The target was a DUF2171 domain-containing protein from Alphaproteobacteria.

Target sequence: MTADIFAIREHMEVIGKDGRHVGEVDHVLDRDIKLTRRDSEAIDGKHHLIPLDWVERVAPNERKVFLSCTQAEAEQRWRPVQ

Starting antibody Fv, numbered sequentially along each chain: VH: QVQLVQSGAEVKKPGSSVKVSCKASGGTFSTFVFSWVRQAPGQGLEWMGWINPLRGETNYAQKFQGRVIITADESSNTAYMELNSLKSEDTAVYYCAKIEKRSRYGGGGGGSVIDPIWGQGTMVTVSS VL: DIVLTQTPLSLPVSLGDQASISCRSSQSDDDDSEEPVAHWYLQKPGQSPKLLIYKTSNRASGVPDRFSGSGSGTDFTLKISRVEAEDLGVYFCSQINHRGTYTFGAGTKLELK

Structure prediction before any mutation:
Amino acid sequence: MTADIFAIREHMEVIGKDGRHVGEVDHVLDRDIKLTRRDSEAIDGKHHLIPLDWVERVAPNERKVFLSCTQAEAEQRWRPVQ
Amino acid sequence: QVQLVQSGAEVKKPGSSVKVSCKASGGTFSTFVFSWVRQAPGQGLEWMGWINPLRGETNYAQKFQGRVIITADESSNTAYMELNSLKSEDTAVYYCAKIEKRSRYGGGGGGSVIDPIWGQGTMVTVSS
Amino acid sequence: DIVLTQTPLSLPVSLGDQASISCRSSQSDDDDSEEPVAHWYLQKPGQSPKLLIYKTSNRASGVPDRFSGSGSGTDFTLKISRVEAEDLGVYFCSQINHRGTYTFGAGTKLELK
């Protein structure tokens, strides 16, 4: 099953399968979405990477990217950019 | 509601080490970073470093690199800060802080709510 | 590393006054192109610091609306519309860089005349 990852654009909201906010798209990389620092500025200050494999659905008209995991699962498994 | 309780005050000699504990109760121990901040008497806040307990990742302020070791023990919900080679200028109150982040539902226009929780502070006095 | 310069270092007020505290950042413009933000803490005597404002303008939970934050570029401001006794203490601005390094300003002591 292939989500339309080519519809992912800067500033789209990334949402877990539980409907909760995960982050905002900064750039799409080869295998990952790089999130902006907006949701980490008061925590670790780093960008985080969401694997494209976690993307369940892209809704360009809503400006949203939906993950197959919950917000909590994403934040437990995502990787910081070093 | 999360609370952070730190170990008691300590008096140390120059050249020794101190290890301050910070026990979290309530909430989720491993969700985000534990940060350590110190404050010398009459002075401002000075960030020392943080640990992400889930990954074991640490980040230290350059000033303390090589002297500070921050660790965490998930089984006891406790973070630790060890400062080595103590000098008189290390006399300070040492705080731990944990960021609680609650994500809102998407489409609301706002990101997560940030709620930092601070420990009560631990006075460390370094004197001859 | 970021350097945060707060002005003034001491701010004597009467209760009911407006108060304004500035924080200027040395943060570089080439730091990943995101708009810089600052956070504000209040430390009352004998207490741990408490977050007031995060990401420049967002009030933390339980913070009265007489507190407001603003800023753009490298200049950030905290305003108190009517100072109350519970607002006295030391105010710190802070930033975190993209490598996860925190910096605090030197603090501004809000005190009675």

All structures and changes in binding were computed from modelled interfaces, and none was measured.

## Round 1: VH Y105P

The VH Y105P variant, modelled in complex with the target, was seemingly a stronger binder and became the reference. In CDR-H3, Tyr105 had packed on target Gly19 and Arg20, which proline only grazed. Nearby VH Ser103 gained hydrogen bonds to target Arg20 and Gln71 while losing one to the His21 backbone. Proline restricts backbone motion and may have settled the loop into a better position.

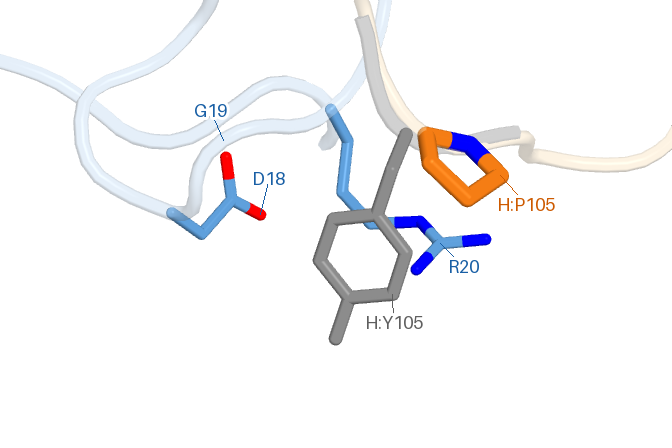
VH Y105P near target Asp18, Gly19 and Arg20, with the old side chain gray, the new one orange and target residues blue. The close-ups each come from a single predicted structure, whose polar contacts are dashed; only those that persist from model to model count as bonds in the text.

## Round 2: VH V33S

VH V33S vs. the reference: predicted to be much weaker. Val33 in CDR-H1 had packed against target Ile43, and with serine the complex could not be placed reliably. A small polar side chain probably covered this hydrophobic residue poorly.

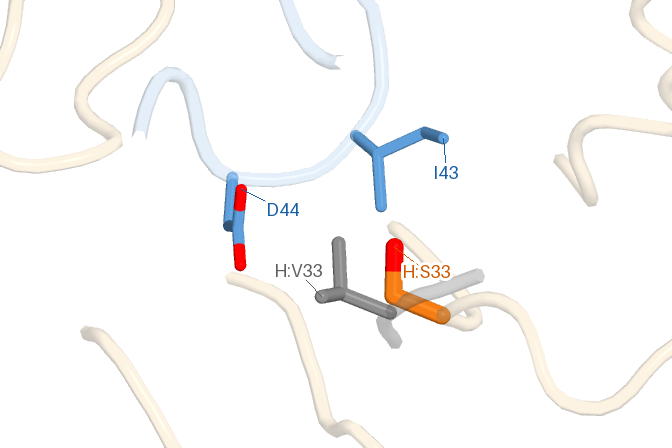
VH V33S near target Ile43 and Asp44.

## Round 3: VH S112E

It seemed that VH S112E, when placed in the reference, was highly unfavorable to predicted binding. Ser112 in CDR-H3 had packed on target Asp39 and hydrogen-bonded to it through both backbone and side chain. The variant gave no dependable pose. In this background, putting an acid beside Asp39 may have been too costly.

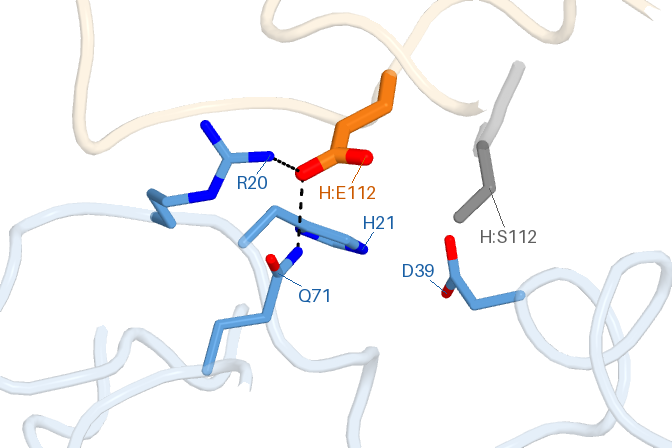
VH S112E with target Arg20, His21, Asp39 and Gln71.

## Round 4: VH G107S + VL I96V + VL Y102D

The VH G107S + VL I96V + VL Y102D variant was a much weaker binder in the model, with no settled pose. The VH Gly107 backbone had bonded to target Glu13. In CDR-L3, Ile96 had packed on target Ala42, Ile43 and Gly45, while Tyr102 had packed on Ile43 and bonded to its backbone. Aspartate would suit that nonpolar contact poorly, but this round could not separate the changes.

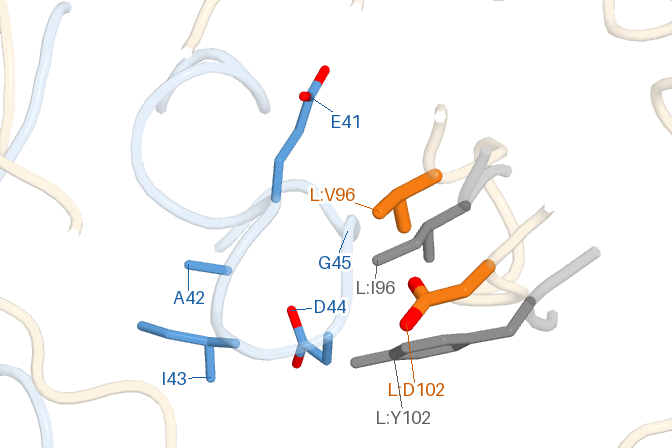
VL I96V + VL Y102D beside target Glu41 through Gly45.

## Round 5: VH T31Y

VH T31Y vs. the reference: weaker by prediction. Thr31 in CDR-H1 had only brushed target Glu75, whereas tyrosine packed on Gln76 and hydrogen-bonded to it. Light-chain contacts also rearranged, and VL His39 lost its bond to the target Glu41 backbone. The new contact apparently did not offset the disturbance elsewhere.

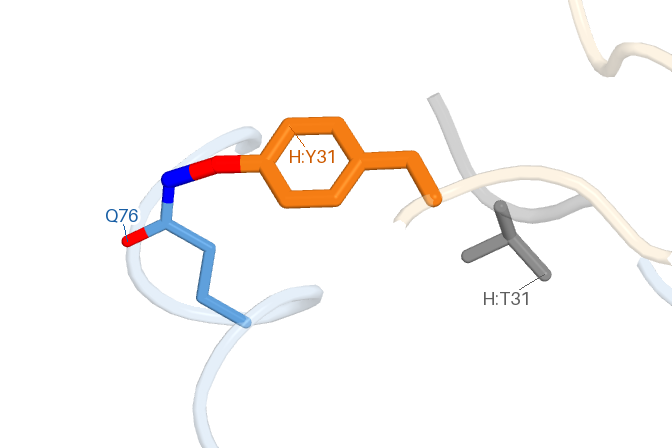
VH T31Y near target Gln76, with the old binder laid onto the new pose.

## Round 6: VL I96V

VL I96V, placed alone in the reference, appeared inconsequential for predicted binding and was not kept. The shorter valine lost packing on target Ala42 and Ile43 but retained the Gly45 contact and the backbone hydrogen bond to Arg37. The loss in round 4 therefore probably required at least one of the other changes.

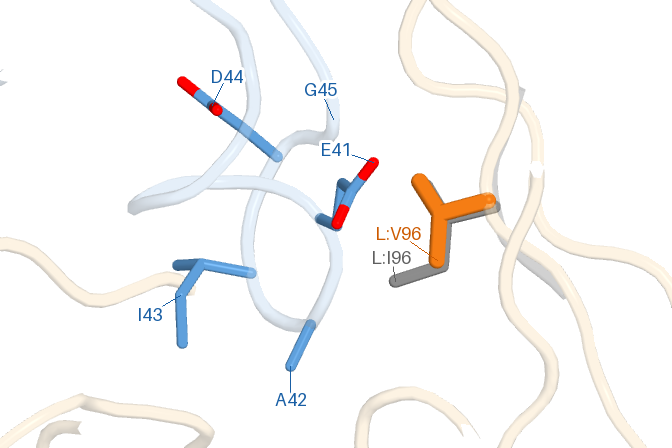
VL I96V beside target Glu41 through Gly45.

## Round 7: VH F29Y + VH T31Y + VH S112E

Modelled with the target, the VH F29Y + T31Y + S112E variant was seemingly a far stronger binder and became the reference. Position 29 made no persistent target contact before or after. Tyr31 now lay against target Ser40, Ile43, Asp44, Glu75 and Trp78, and hydrogen-bonded to Asp44. Glu112 gave up the serine's bonds and sat near the like-charged target Asp39, but VH Lys101 gained a salt bridge to that aspartate. VH Arg55 also gained packing on target Trp78.

T31Y and S112E had each been unfavorable alone, so their effects evidently depended on context. The gain could not be assigned to any single change.

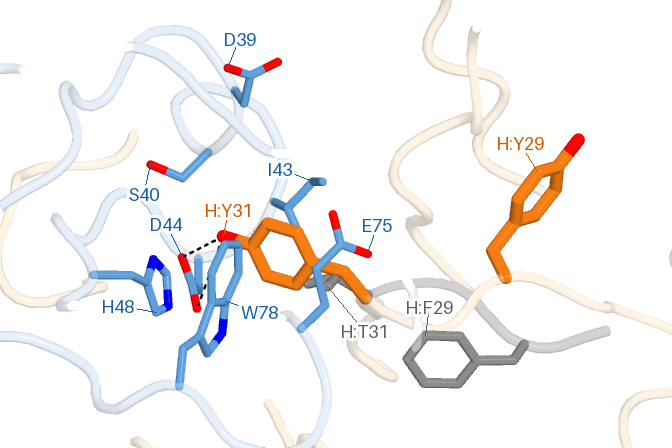
VH T31Y + VH F29Y with target Asp39, Ser40, Ile43, Asp44, His48, Glu75 and Trp78.

## Round 8: VH E57W + VH I99W + VH G106S

VH E57W + I99W + G106S vs. the reference: computed to be much weaker. In CDR-H2, Trp57 exchanged a salt bridge with target Lys46 for packing on Pro80. In CDR-H3, Trp99 kept the contact with target Ile43 and added Ala42, while Ser106 added hydrogen bonds to Glu13 and Lys64. VH Lys101, however, lost its bridge to target Asp39. The lost ion pairs may have outweighed the new contacts, though no change was isolated.

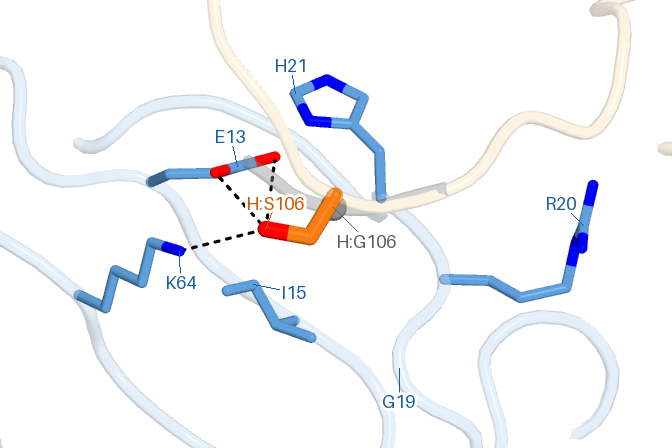
VH G106S with target Glu13, Ile15, Gly19, Arg20, His21 and Lys64.

## Round 9: VH E112Y

It seemed that VH E112Y, introduced into the reference, was unfavorable to predicted binding. Tyrosine removed the like-charge pairing with target Asp39, packed on it, and bonded to the backbone of Arg38 and Ala42. Yet VH Lys101 lost its salt bridge and packing with Asp39. In this background, glutamate may have helped to position that lysine.

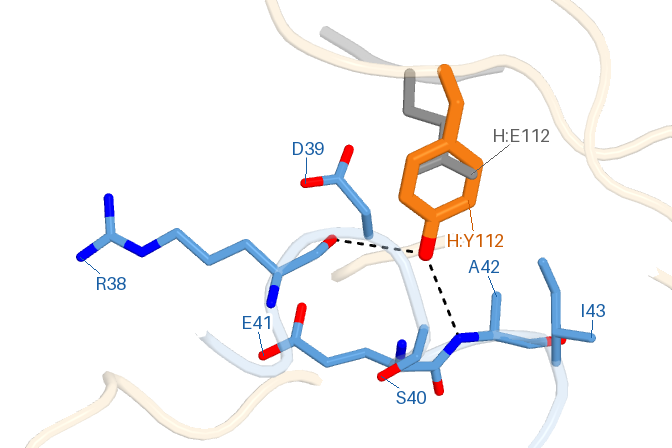
VH E112Y beside target Arg38 through Ile43.

## Round 10: VH Y31L

The VH Y31L variant was modelled as a much weaker binder. Leucine reached only target Glu75 and Gln76, abandoning the site that tyrosine had filled between Ile43 and Trp78. The pose shifted, and VH Lys101 and Arg55 lost their contacts with target Asp39 and the Trp78 side chain, respectively. Hydrophobicity alone was apparently insufficient, and the site seemed to call for a flat ring.

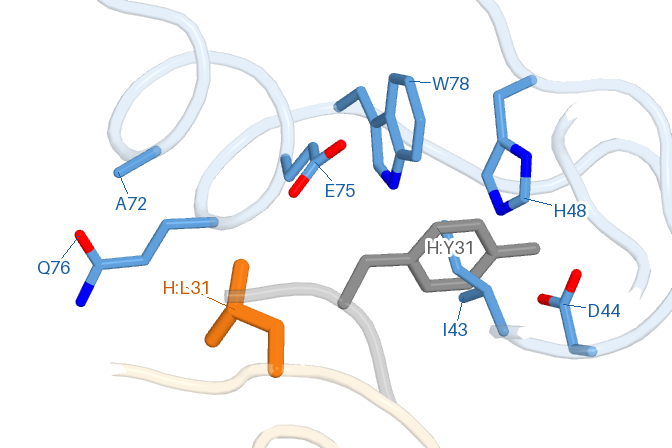
VH Y31L with target Ile43, Asp44, His48, Glu75, Gln76 and Trp78.

## Round 11: VL K55L

VL K55L vs. the reference: predicted weaker. Lys55 in CDR-L2 had hydrogen-bonded to the backbone of target Arg38 and packed on Glu41. Leucine, which has no side-chain donor, made only marginal contact with Glu41. A long, positively charged side chain probably suited this acidic neighborhood better.

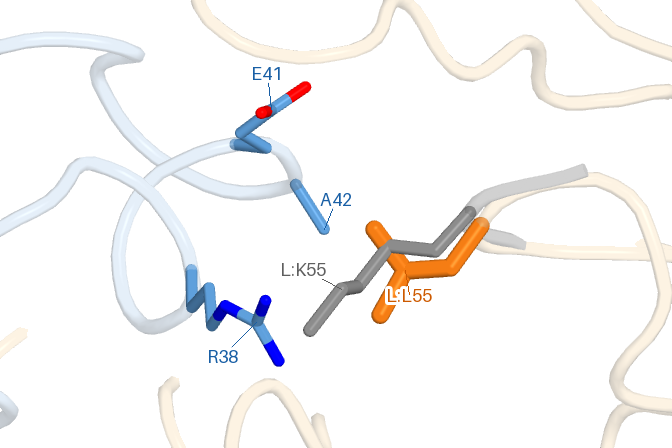
VL K55L near target Arg38, Glu41 and Ala42.

## Round 12: VH S30F + VH Y31R + VL D32G

Together, VH S30F + VH Y31R + VL D32G appeared highly unfavorable to predicted binding, and no reliable pose emerged. The changes removed the VH Ser30 hydroxyl that had bonded to target Glu75, the VH Tyr31 ring, and the CDR-L1 Asp32 side chain that had engaged target His47. Loss of the ring was a plausible contributor given round 10, but the individual effects were unresolved.

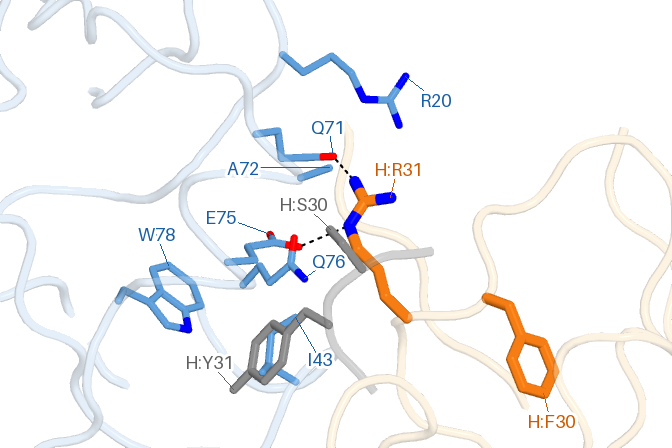
VH Y31R + VH S30F near target Ile43, Gln71, Ala72, Glu75, Gln76 and Trp78.

## Round 13: VH S30G

The VH S30G variant, in its modelled complex, was seemingly a weaker binder. Ser30 had packed on target Ala72 and bonded to Glu75, whereas glycine made no lasting contact. CDR-H3 also lost hydrogen bonds from Ser103 and Arg104 to target Arg20 and His21. The small hydroxyl side chain may have anchored the heavy chain against the target helix.

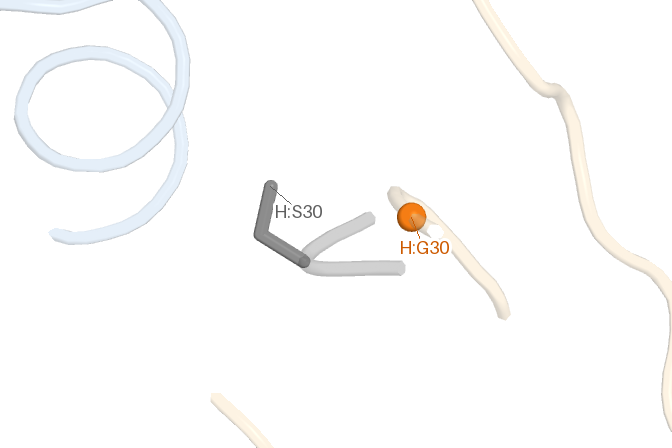
VH S30G, with the old binder laid onto the new pose and no target residue close enough to be drawn.

## Round 14: VH S103G + VL V37A + VL G100T

VH S103G + VL V37A + VL G100T vs. the reference: much weaker by prediction, with an uncertain pose. VH Ser103 had bonded to target Arg20 and Gln71, VL Val37 had packed on Glu41, and VL Gly100 had lain at the edge of Asp44 and Lys46. Lost bonds, lost packing or crowding by threonine could each have contributed.

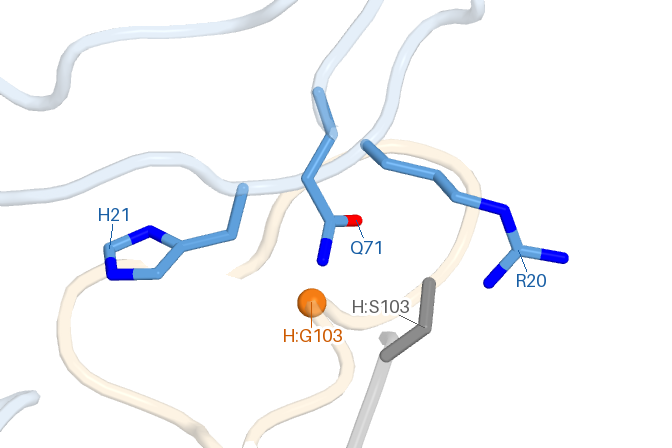
VH S103G near target Arg20, His21 and Gln71.

## Round 15: VH Y31F

It seemed that VH Y31F, when placed in the reference, was favorable to predicted binding, and it was carried forward. Phenylalanine lost the hydrogen bond to target Asp44 but kept the tyrosine's packing and added His48. VH Arg55 gained a bond to the target Gln76 backbone. The ring thus appeared to be what mattered, and the hydroxyl may have been costly to bury.

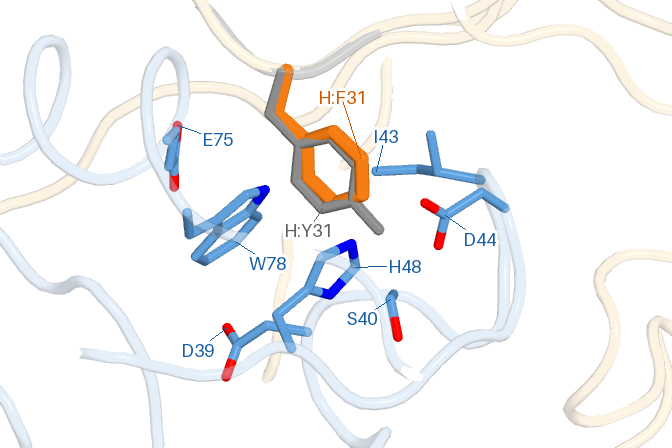
VH Y31F with target Ser40, Ile43, Asp44, His48, Glu75 and Trp78.

## Round 16: VH L54V

The VH L54V variant was seemingly no different as a binder in the model and was not kept. Leu54 in CDR-H2 had only skimmed target Gln76. Valine packed against it, but this contact apparently added little.

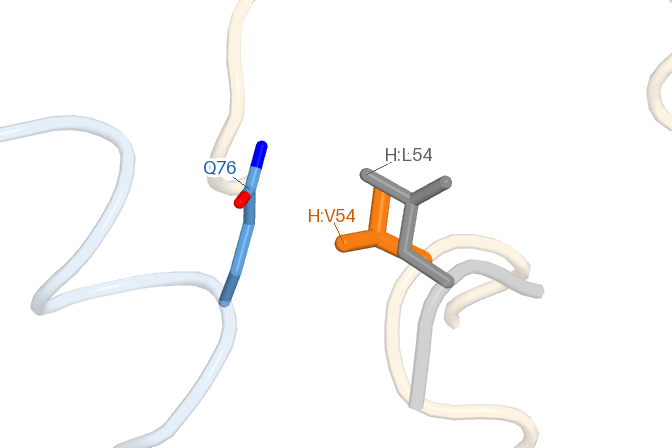
VH L54V near target Gln76.

## Round 17: VH L54N

VH L54N vs. the reference: predicted equivalent, so leucine stayed. Asparagine likewise made slight contact with target Gln76, and VH Arg55 lost packing on Trp78 without evident cost. Tolerance of both polar and nonpolar side chains suggested that position 54 was peripheral.

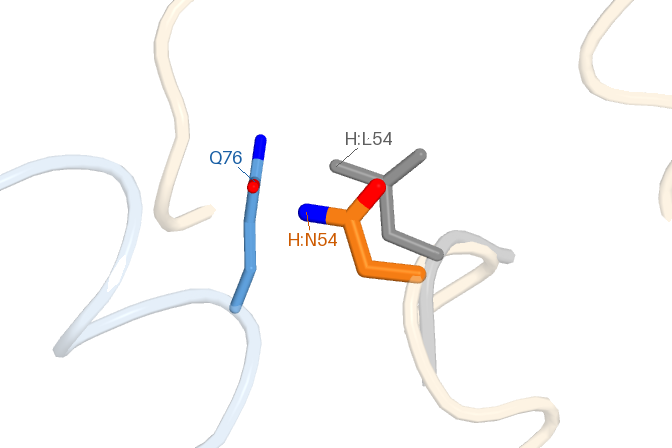
VH L54N near target Gln76.

## Round 18: VL D30S

VL D30S appeared inconsequential for predicted binding and was not adopted. Neither aspartate nor serine at this CDR-L1 position contacted the target consistently, which probably explained why the charge was dispensable.

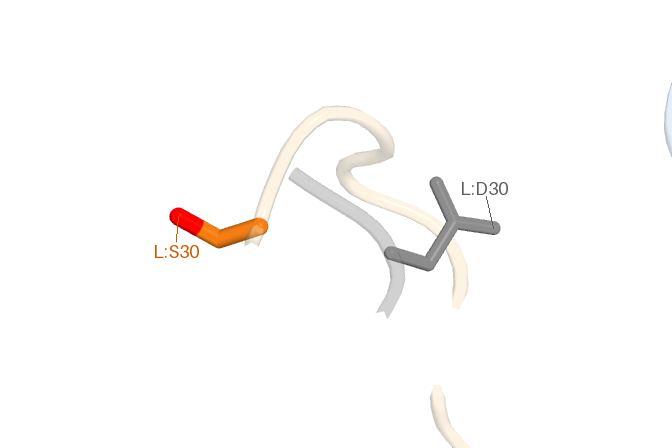
VL D30S, with the old binder laid onto the new pose and no target residue close enough to be drawn.

## Final design and target preferences

The best design was the round 15 reference, which differed from the start by VH F29Y + T31F + Y105P + S112E. It was predicted to bind far more strongly than the start, with a confidently modelled interface.

Final sequence: VH: QVQLVQSGAEVKKPGSSVKVSCKASGGTYSFFVFSWVRQAPGQGLEWMGWINPLRGETNYAQKFQGRVIITADESSNTAYMELNSLKSEDTAVYYCAKIEKRSRPGGGGGGEVIDPIWGQGTMVTVSS VL: DIVLTQTPLSLPVSLGDQASISCRSSQSDDDDSEEPVAHWYLQKPGQSPKLLIYKTSNRASGVPDRFSGSGSGTDFTLKISRVEAEDLGVYFCSQINHRGTYTFGAGTKLELK

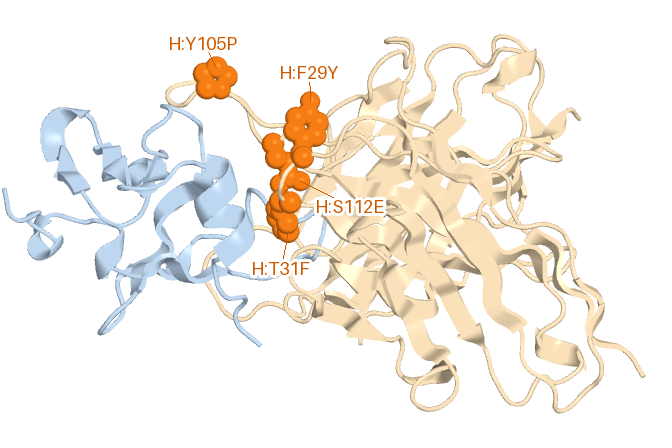
The final complex, with the target pale blue, the binder pale orange and side chains that differ from the start shown as orange spheres.

The predictions favored nonpolar cover for target Ile43, supplied by VH Phe31, Val33, Ile99 and Ile114. Position 31 did best as an aromatic ring reaching between target Ile43 and Trp78, with phenylalanine ahead of tyrosine and leucine far behind. Tyrosine reached that site only once VH Tyr29 and Glu112 accompanied it.

Around this core, the models favored lysines facing target acids: VH Lys101 with Asp39 and Glu75, and VL Lys55 with Glu41. They also favored small hydroxyl side chains at VH 30 and 103, bonding to target Gln71, Glu75 and Arg20, although only position 30 was changed alone. Proline was preferred to tyrosine at VH 105, within the CDR-H3 stretch that bonded to the target backbone at Gly19 and His21. VH 54, VL 30 and VL 96 tolerated the substitutions tried.

The predictions argued against serine at VH 33, glycine at VH 30, leucine at VL 55 and, with the ring in place, changes that broke the VH Lys101 bridge to target Asp39. Added contacts did not by themselves make a better design, and an apparently repulsive residue such as VH Glu112 had to be judged together with its neighbors.